# Fitting an antibody to a mixed hydrophobic and charged surface

Exposed leucines sit beside lysines and carboxylates at this site, so a binder must cover nonpolar patches while accommodating charges of both signs. The target is a 2Fe-2S iron-sulfur cluster binding domain-containing protein from Pseudomonadota, and the binder is an antibody Fv.

Target sequence: MPNVTFSSPLLSHPVTIFTADEESSNVLALAEAHRIPLPHVCGRGECGDCMIDVLTLSGKLLGSILTEKEKARLSAAGKMTPEDIRLAEAKDIAPRYRLACQFVPRYEDVLVKFSGRPGDA

Starting design: VH: QVQLQQSGPGLVKPSQTLSLTCGISGDSEFAEEIPYNWLRQSPSRGLEWLGRTIYVIRWFNDYAVSMKSRITINPDTSRNQFSLQLNSVTPEDTAVYYCARSPLYGGYQYLPEDIVWGRGTLVTVSS VL: QSVLTQPPSASGTPGQRVTISCSGSSSNSSLKIRNWYQQVPGKPPKLLIYYYDDRPSGVSDRFSGSKSGTSASLAISGLQSEDEADYYCEAHDSRLKSEVFGGGTKLTVL

The two are predicted to dock like this:
Amino acid sequence: MPNVTFSSPLLSHPVTIFTADEESSNVLALAEAHRIPLPHVCGRGECGDCMIDVLTLSGKLLGSILTEKEKARLSAAGKMTPEDIRLAEAKDIAPRYRLACQFVPRYEDVLVKFSGRPGDA
Amino acid sequence: QVQLQQSGPGLVKPSQTLSLTCGISGDSEFAEEIPYNWLRQSPSRGLEWLGRTIYVIRWFNDYAVSMKSRITINPDTSRNQFSLQLNSVTPEDTAVYYCARSPLYGGYQYLPEDIVWGRGTLVTVSS
Amino acid sequence: QSVLTQPPSASGTPGQRVTISCSGSSSNSSLKIRNWYQQVPGKPPKLLIYYYDDRPSGVSDRFSGSKSGTSASLAISGLQSEDEADYYCEAHDSRLKSEVFGGGTKLTVL
């Protein structure tokens, strides 16, 4: 069961949400359901406002796969390199940055950091 | 360079608590975002991971499922060390115990020299 | 018994290439076999391979790792007498948030 911990200057303390293994909600949906003020506009991986800094707490495993749309948006923002993509796809190594609306944790507990500024994780 | 130095009793009676300490030297502080682990090795069970502690924004602990009911790992930043407590030991807990600073899955973020193992401490559980 | 299966022994003569296998259950996709360790008697394990096929600095390129699904292999080329040791594979289990070691392979250099 992945636990998702949110940390941000907008929070007085970190907030941990306990999820079930069958949970299919992305990190943005989890944040909204628990009133975490994560920036967002489109919710579809197009605008990049929901960018987050993610640390897996045990195994550095990739959560949900990287779609072409998410890779393009993060690459355009300078937050994902070709090496990041190669490591994720070939070795299942989590990249540092994701879009919260596209990221579904699978098994690993994660720490999600966000600044509160759109597109600035 | 970082070194890990283990201490603790080599003989523990059945049903008692096994307690070991791992001191961190060569650096002044715990490293963030890298796990500090306890492991053990015996002829009958081979090499076993027992658990880890990691500091990010707070301390997070993970323990082997078989150990969760009996194990505690505690960091002590003021003494620059971390400990293992294993309750209700039996002769099957006899092993060489290791501490290690290592992600154990390899660390794309960590240089190989950041990975450090202690020398090991034989602990015998016997009446 | 380990959930990771290694042959208990392997052997070769100097100059030969030896492979050591490590297998997990094909039905357990949360188990990722990523690392290999060498252990000389009386010493702690030493990391040889991480993230499937990377080598730490100071580890000879005679050691190589590979993966296929839920299985992994360590290859040692140009076998030398000092390669005689125990070799362990290690996997991360993301469902259990834990680490698992293989039972080990004793390599003998004939």

All structures and binding changes here are computed, not measured. Numbering is sequential along each chain, and each candidate is compared with the baseline, the best design so far.

## Light-chain p.His92Tyr + p.Ser94Ala

Q: Light-chain His92 touches target Ser58 and Gly59 and hydrogen-bonds to Glu108, which light-chain Ser94 also contacts. Which ranks higher, candidate or baseline?

A: The candidate is predicted to bind more strongly and becomes the baseline. Tyrosine meets target Ser58 and alanine meets Tyr107, suggesting that the Glu108 contacts are dispensable.

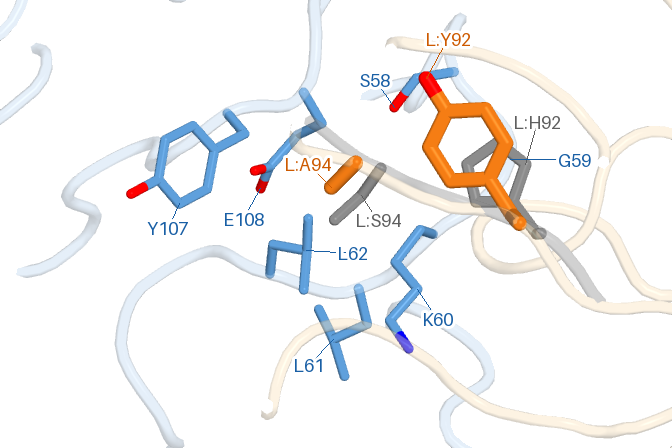
Light-chain p.His92Tyr + p.Ser94Ala, with old side chains gray, new ones orange and target residues, including Ser58 and Tyr107, blue. Throughout, dashed lines are the polar contacts of just the one model drawn; the text counts only contacts that most of the models share.

## Heavy-chain p.Gly107Ala + light-chain p.Lys32Arg

Q: Heavy-chain Gly107 grazes target Leu55 and Thr56; light-chain Lys32 salt-bridges target Asp92. What is your verdict?

A: Neutral; predicted binding is flat and the baseline stays. Alanine touches target Thr56, while arginine keeps the bridge but approaches positive target Lys60, perhaps cancelling any gain.

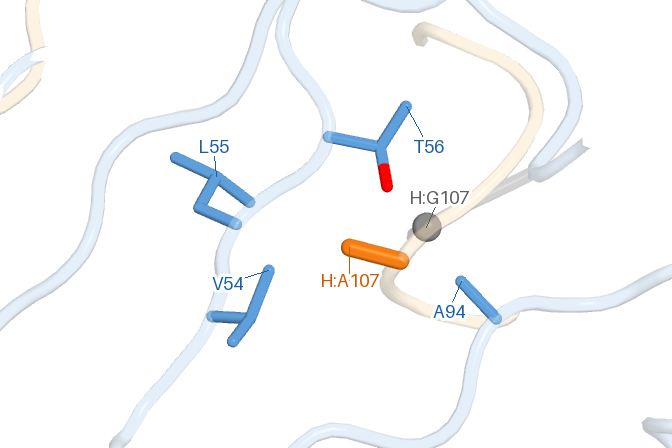
Heavy-chain p.Gly107Ala beside target Leu55 and Thr56.

## Heavy-chain p.Ala31Leu + light-chain p.Tyr51Phe

Q: Heavy-chain Ala31 has no lasting contact; light-chain Tyr51 touches target Ile93 and makes a backbone hydrogen bond with Lys91. Does the modelled complex tighten or loosen?

A: It tightens, and both substitutions carry forward. Leucine remains unengaged, while phenylalanine keeps both contacts and also rests against target Lys91. A less polar ring may suit that lysine's hydrocarbon stem.

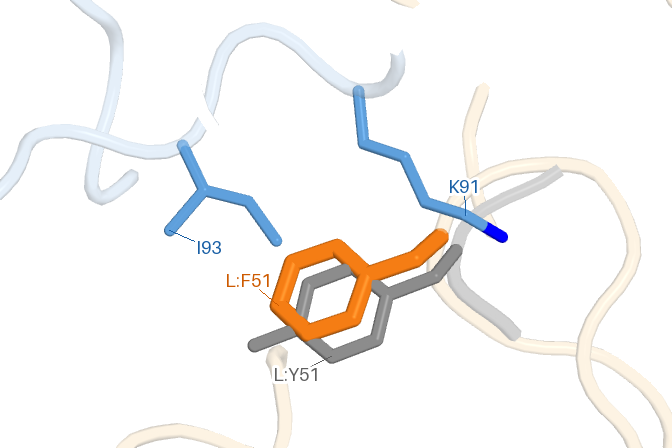
Light-chain p.Tyr51Phe beside target Lys91 and Ile93.

## Light-chain p.Phe51Tyr + p.Asp54Glu

Q: Light-chain Phe51 lies against target Ile93 and Lys91, which light-chain Asp54 salt-bridges. Is this candidate a poorer binder?

A: Yes, it is predicted to be poorer and is dropped. Glutamate keeps the bridge, but tyrosine loses the packing against target Lys91. This again points to phenylalanine, although neither comparison isolates it.

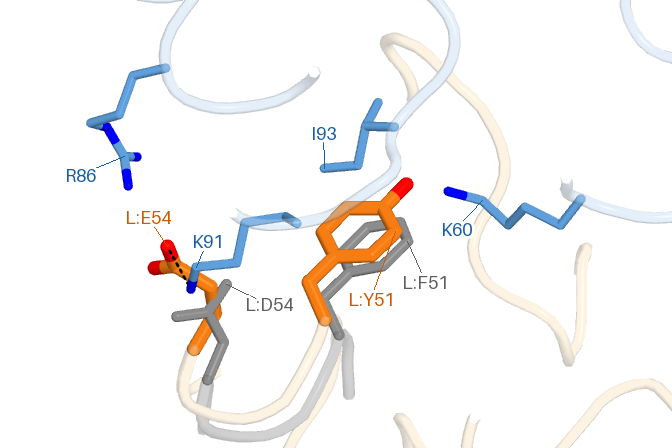
Light-chain p.Phe51Tyr + p.Asp54Glu near target Lys91 and Ile93.

## Heavy-chain p.Tyr108Asp + light-chain p.Lys97His

Q: Heavy-chain Tyr108 currently lacks a stable partner; light-chain Lys97 bonds to target Asp109 and the Met1 backbone. Does the candidate bind more tightly or more loosely?

A: Far more loosely in the model, so the baseline holds. Aspartate finds no partner, and histidine hydrogen-bonds to the target Tyr107 backbone. Losing the Asp109 salt bridge plausibly contributes.

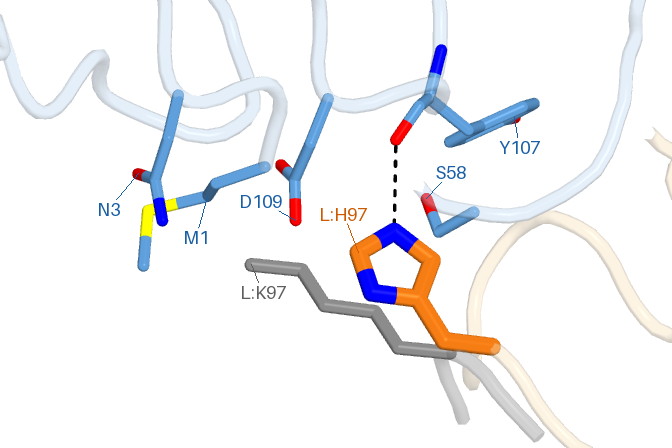
Light-chain p.Lys97His near target Met1, Tyr107 and Asp109.

## Heavy-chain p.Ile57Leu + p.Arg58Gln

Q: Heavy-chain Ile57 contacts target Pro14 and Leu111; heavy-chain Arg58 skims target Thr5 and Thr16. Is binding increased, decreased or unchanged?

A: Predicted binding is sharply decreased, and neither substitution stays. Leucine keeps only target Leu111, and glutamine makes no lasting contact. Isoleucine's branching may fit this patch better.

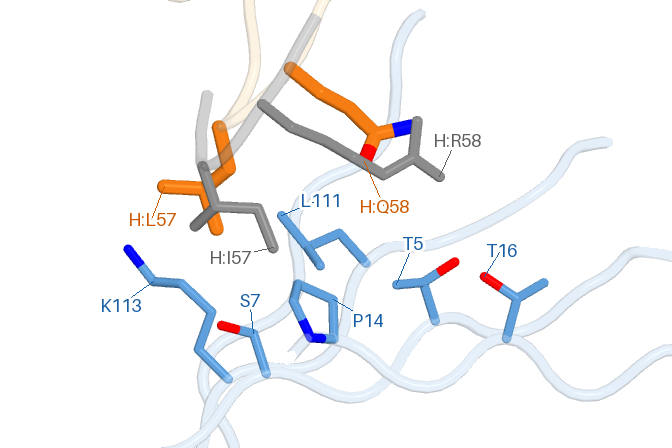
Heavy-chain p.Ile57Leu + p.Arg58Gln near target Pro14 and Leu111.

## Heavy-chain p.Phe60Asn + p.Gly106Asp

Q: Heavy-chain Phe60 touches target Thr5 and Leu57, while heavy-chain Gly106 is unengaged. Which binds more strongly, candidate or baseline?

A: The candidate, by prediction, and it becomes the baseline. Asparagine retains target Leu57 and aspartate reaches Lys60. The pose shifts, and heavy-chain Asp62 leaves target Asp109 to hydrogen-bond with Ser58. Better charge matching may explain the gain.

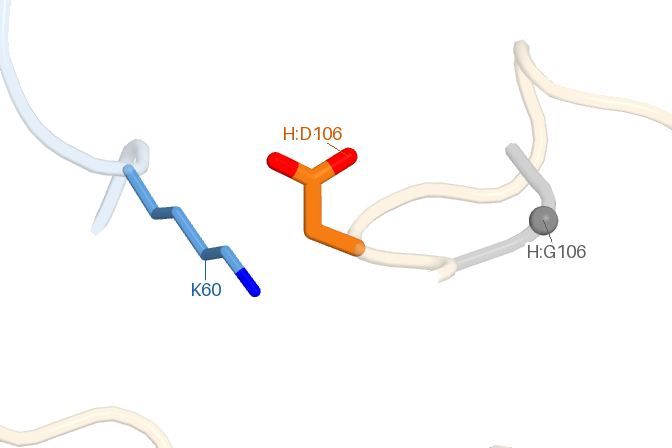
Heavy-chain p.Gly106Asp beside target Lys60, with the old binder overlaid on the new pose.

## Heavy-chain p.Val56Leu + p.Tyr108Phe

Q: Heavy-chain Val56 nestles among target Leu55, Leu57 and Leu111; heavy-chain Tyr108 now touches target Ile93. What is your verdict?

A: Strongly unfavourable for predicted binding; the baseline stays. In a shifted pose, leucine keeps only target Leu55, while phenylalanine meets Asp84, Leu87 and Pro95. The longer aliphatic side chain may fit the leucine cluster poorly.

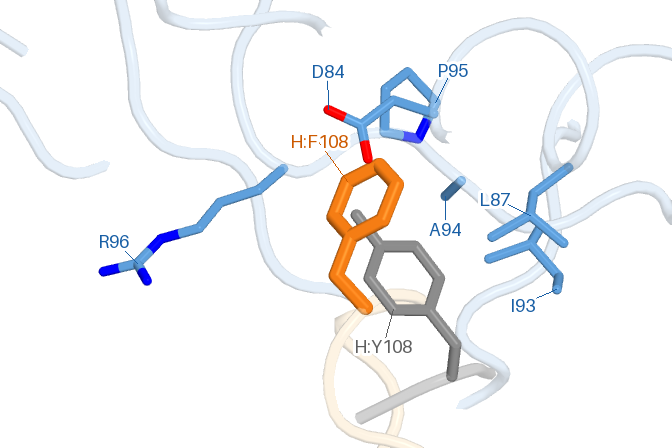
Heavy-chain p.Tyr108Phe near target Asp84, Leu87 and Pro95.

## Light-chain p.Lys32Asn + p.Arg95Leu

Q: Light-chain Lys32 now only brushes target Asp92; light-chain Arg95 lies against target Tyr107 and hydrogen-bonds to it. Does the modelled complex tighten or loosen?

A: It loosens greatly, and the candidate is dropped. Neither new residue holds a contact, and the pose shifts, possibly because arginine helps anchor it.

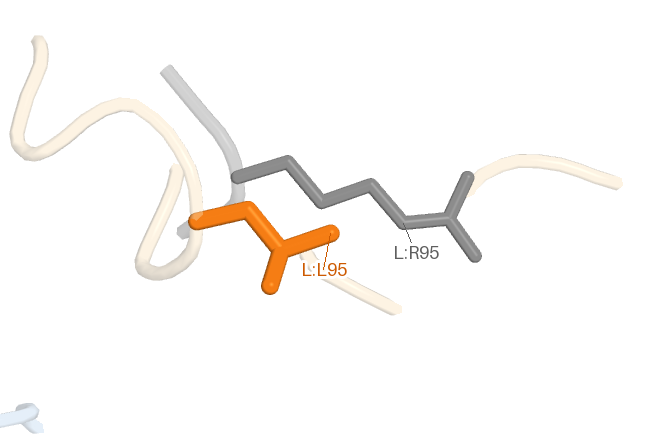
Light-chain p.Arg95Leu, with the old binder overlaid on the new pose and no target residue close enough to draw.

## Heavy-chain p.Val56Ala + p.Arg58Gln

Q: Heavy-chain Val56 sits in the target's leucine cluster; heavy-chain Arg58 grazes target Thr5, Thr16 and Leu57. Is this candidate a poorer binder?

A: Yes, poorer by prediction, so the baseline remains. Glutamine reaches target Pro14, but alanine scarcely meets the leucines and is probably too small.

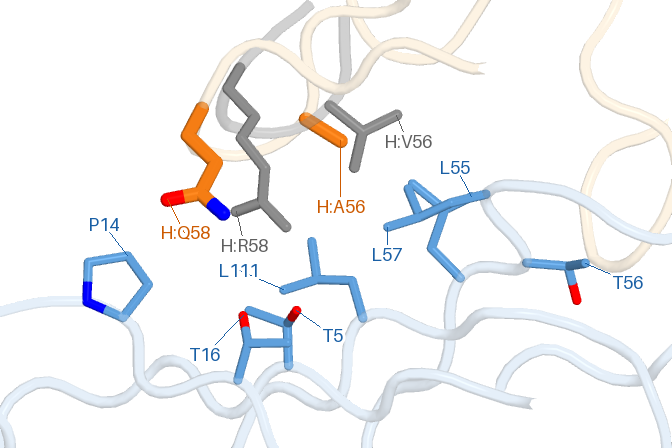
Heavy-chain p.Val56Ala + p.Arg58Gln near target Pro14, Leu55, Leu57 and Leu111.

## Light-chain p.Tyr92His + p.Lys97Thr

Q: Light-chain Tyr92 touches target Gly59 and Lys60, hydrogen-bonding to the latter's backbone. Light-chain Lys97 engages target Ser58, Gly59, Tyr107 and Asp109. Would you expect tighter or looser binding?

A: Much looser, the model predicts, and neither substitution stays. Histidine keeps only target Gly59 and threonine only Ser58. The lost hydrogen bonds and Asp109 salt bridge are likely causes.

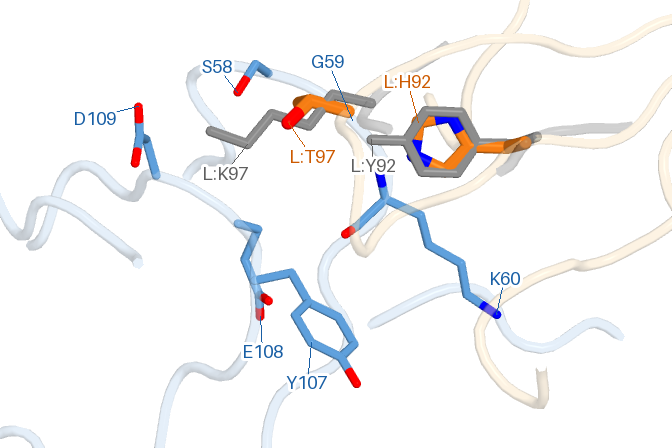
Light-chain p.Tyr92His + p.Lys97Thr near target Ser58, Lys60 and Asp109.

## Heavy-chain p.Tyr105Glu + light-chain p.Lys32Tyr

Q: Heavy-chain Tyr105 skims target Lys60, and light-chain Lys32 brushes target Asp92. Is binding increased, decreased or unchanged?

A: Predicted binding is increased, and both substitutions carry forward. Glutamate contacts target Lys60, while the new tyrosine lies against Leu62 and Asp92 and hydrogen-bonds to Arg106. Charge complementarity and fuller packing may both help.

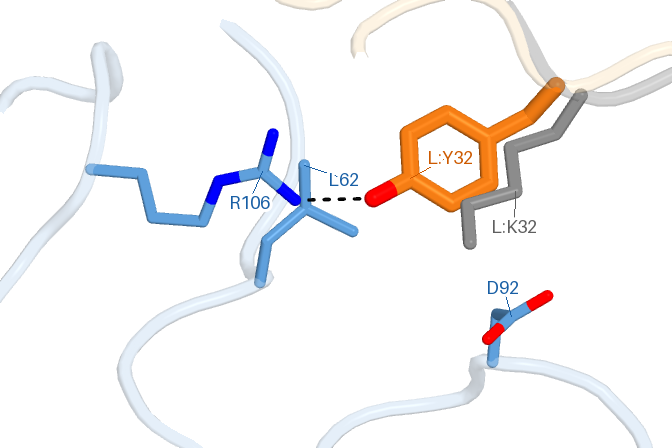
Light-chain p.Lys32Tyr beside target Leu62, Asp92 and Arg106.

## Heavy-chain p.Phe30Leu + p.Glu105Asp

Q: Heavy-chain Phe30 is unengaged, and heavy-chain Glu105 touches target Lys60. Which ranks higher, candidate or baseline?

A: Neither; predicted binding looks equivalent, and the baseline stays. Neither new residue holds a contact, suggesting that glutamate's direct packing matters little when the charge is kept.

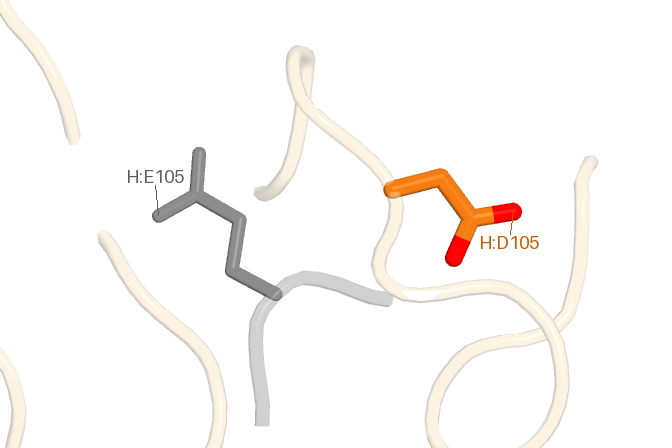
Heavy-chain p.Glu105Asp, with the old binder overlaid on the new pose and no target residue within drawing range.

## Heavy-chain p.Val56Leu + light-chain p.Asp53Glu

Q: Heavy-chain Val56 contacts the target's leucine cluster, and light-chain Asp53 salt-bridges target Lys91. What is your verdict?

A: Unfavourable; predicted binding falls and the candidate is dropped. Glutamate preserves the bridge, but leucine leaves the cluster for target Thr56, again suggesting that valine fits better.

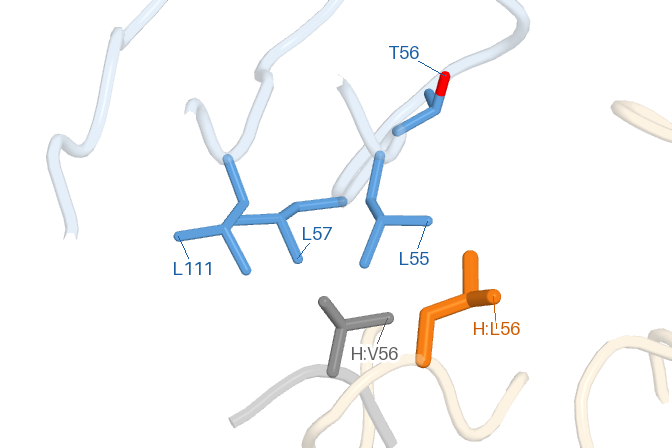
Heavy-chain p.Val56Leu near target Leu55, Thr56, Leu57 and Leu111.

## Heavy-chain p.Tyr108Trp + light-chain p.Phe51Trp

Q: Heavy-chain Tyr108 hydrogen-bonds to target Asp84 and touches Leu87 and Ile93; light-chain Phe51 contacts target Lys91 and Ile93. Does the modelled complex tighten or loosen?

A: Neither appreciably, so the baseline stands. The heavy-chain tryptophan moves to target Pro95 and Arg96, while the light-chain one adds target Leu87. Gains and losses may balance.

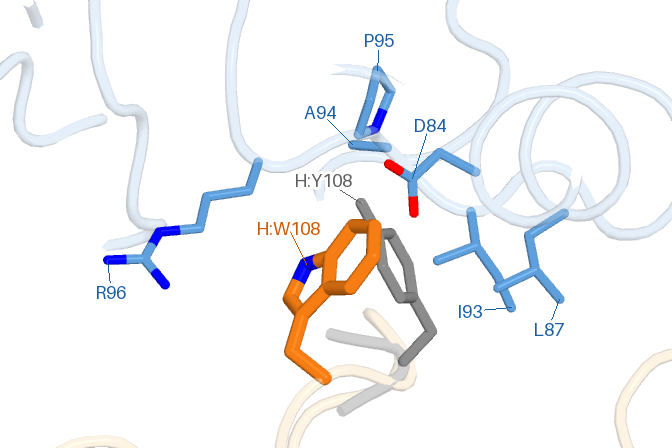
Heavy-chain p.Tyr108Trp near target Asp84, Pro95 and Arg96.

## What this target wants

The best design is predicted to bind far better than the start. It carries heavy-chain p.Ala31Leu + p.Phe60Asn + p.Tyr105Glu + p.Gly106Asp and light-chain p.Lys32Tyr + p.Tyr51Phe + p.His92Tyr + p.Ser94Ala.

Final design: VH: QVQLQQSGPGLVKPSQTLSLTCGISGDSEFLEEIPYNWLRQSPSRGLEWLGRTIYVIRWNNDYAVSMKSRITINPDTSRNQFSLQLNSVTPEDTAVYYCARSPLEDGYQYLPEDIVWGRGTLVTVSS VL: QSVLTQPPSASGTPGQRVTISCSGSSSNSSLYIRNWYQQVPGKPPKLLIYFYDDRPSGVSDRFSGSKSGTSASLAISGLQSEDEADYYCEAYDARLKSEVFGGGTKLTVL

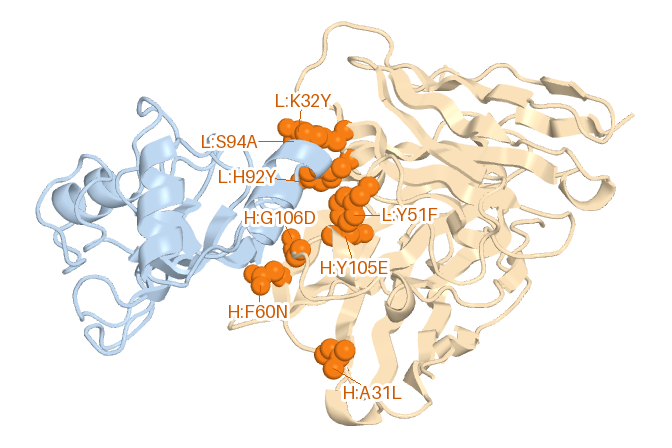
The final complex, with the target pale blue, the binder pale orange and side chains that differ from the start as orange spheres.

Because substitutions come in pairs, individual preferences are inferences. On the heavy chain, the predictions favour β-branched Val56 and Ile57 against the target's leucine cluster and Pro14. They also favour acidic residues at heavy-chain 105 and 106 near target Lys60, and an aromatic at heavy-chain 108.

On the light chain, they favour Tyr32 against target Leu62 and Arg106, Phe51 against target Lys91 and Ile93, and Tyr92 along target Gly59 and Lys60. Light-chain Arg95 and Lys97 supply long, basic side chains for target Tyr107 and Asp109, while light-chain Asp53 and Asp54 pair with target Lys91.

The predictions argue against resizing heavy-chain Val56, changing the branching of heavy-chain Ile57, or replacing light-chain Arg95 or Lys97 with shorter, neutral residues.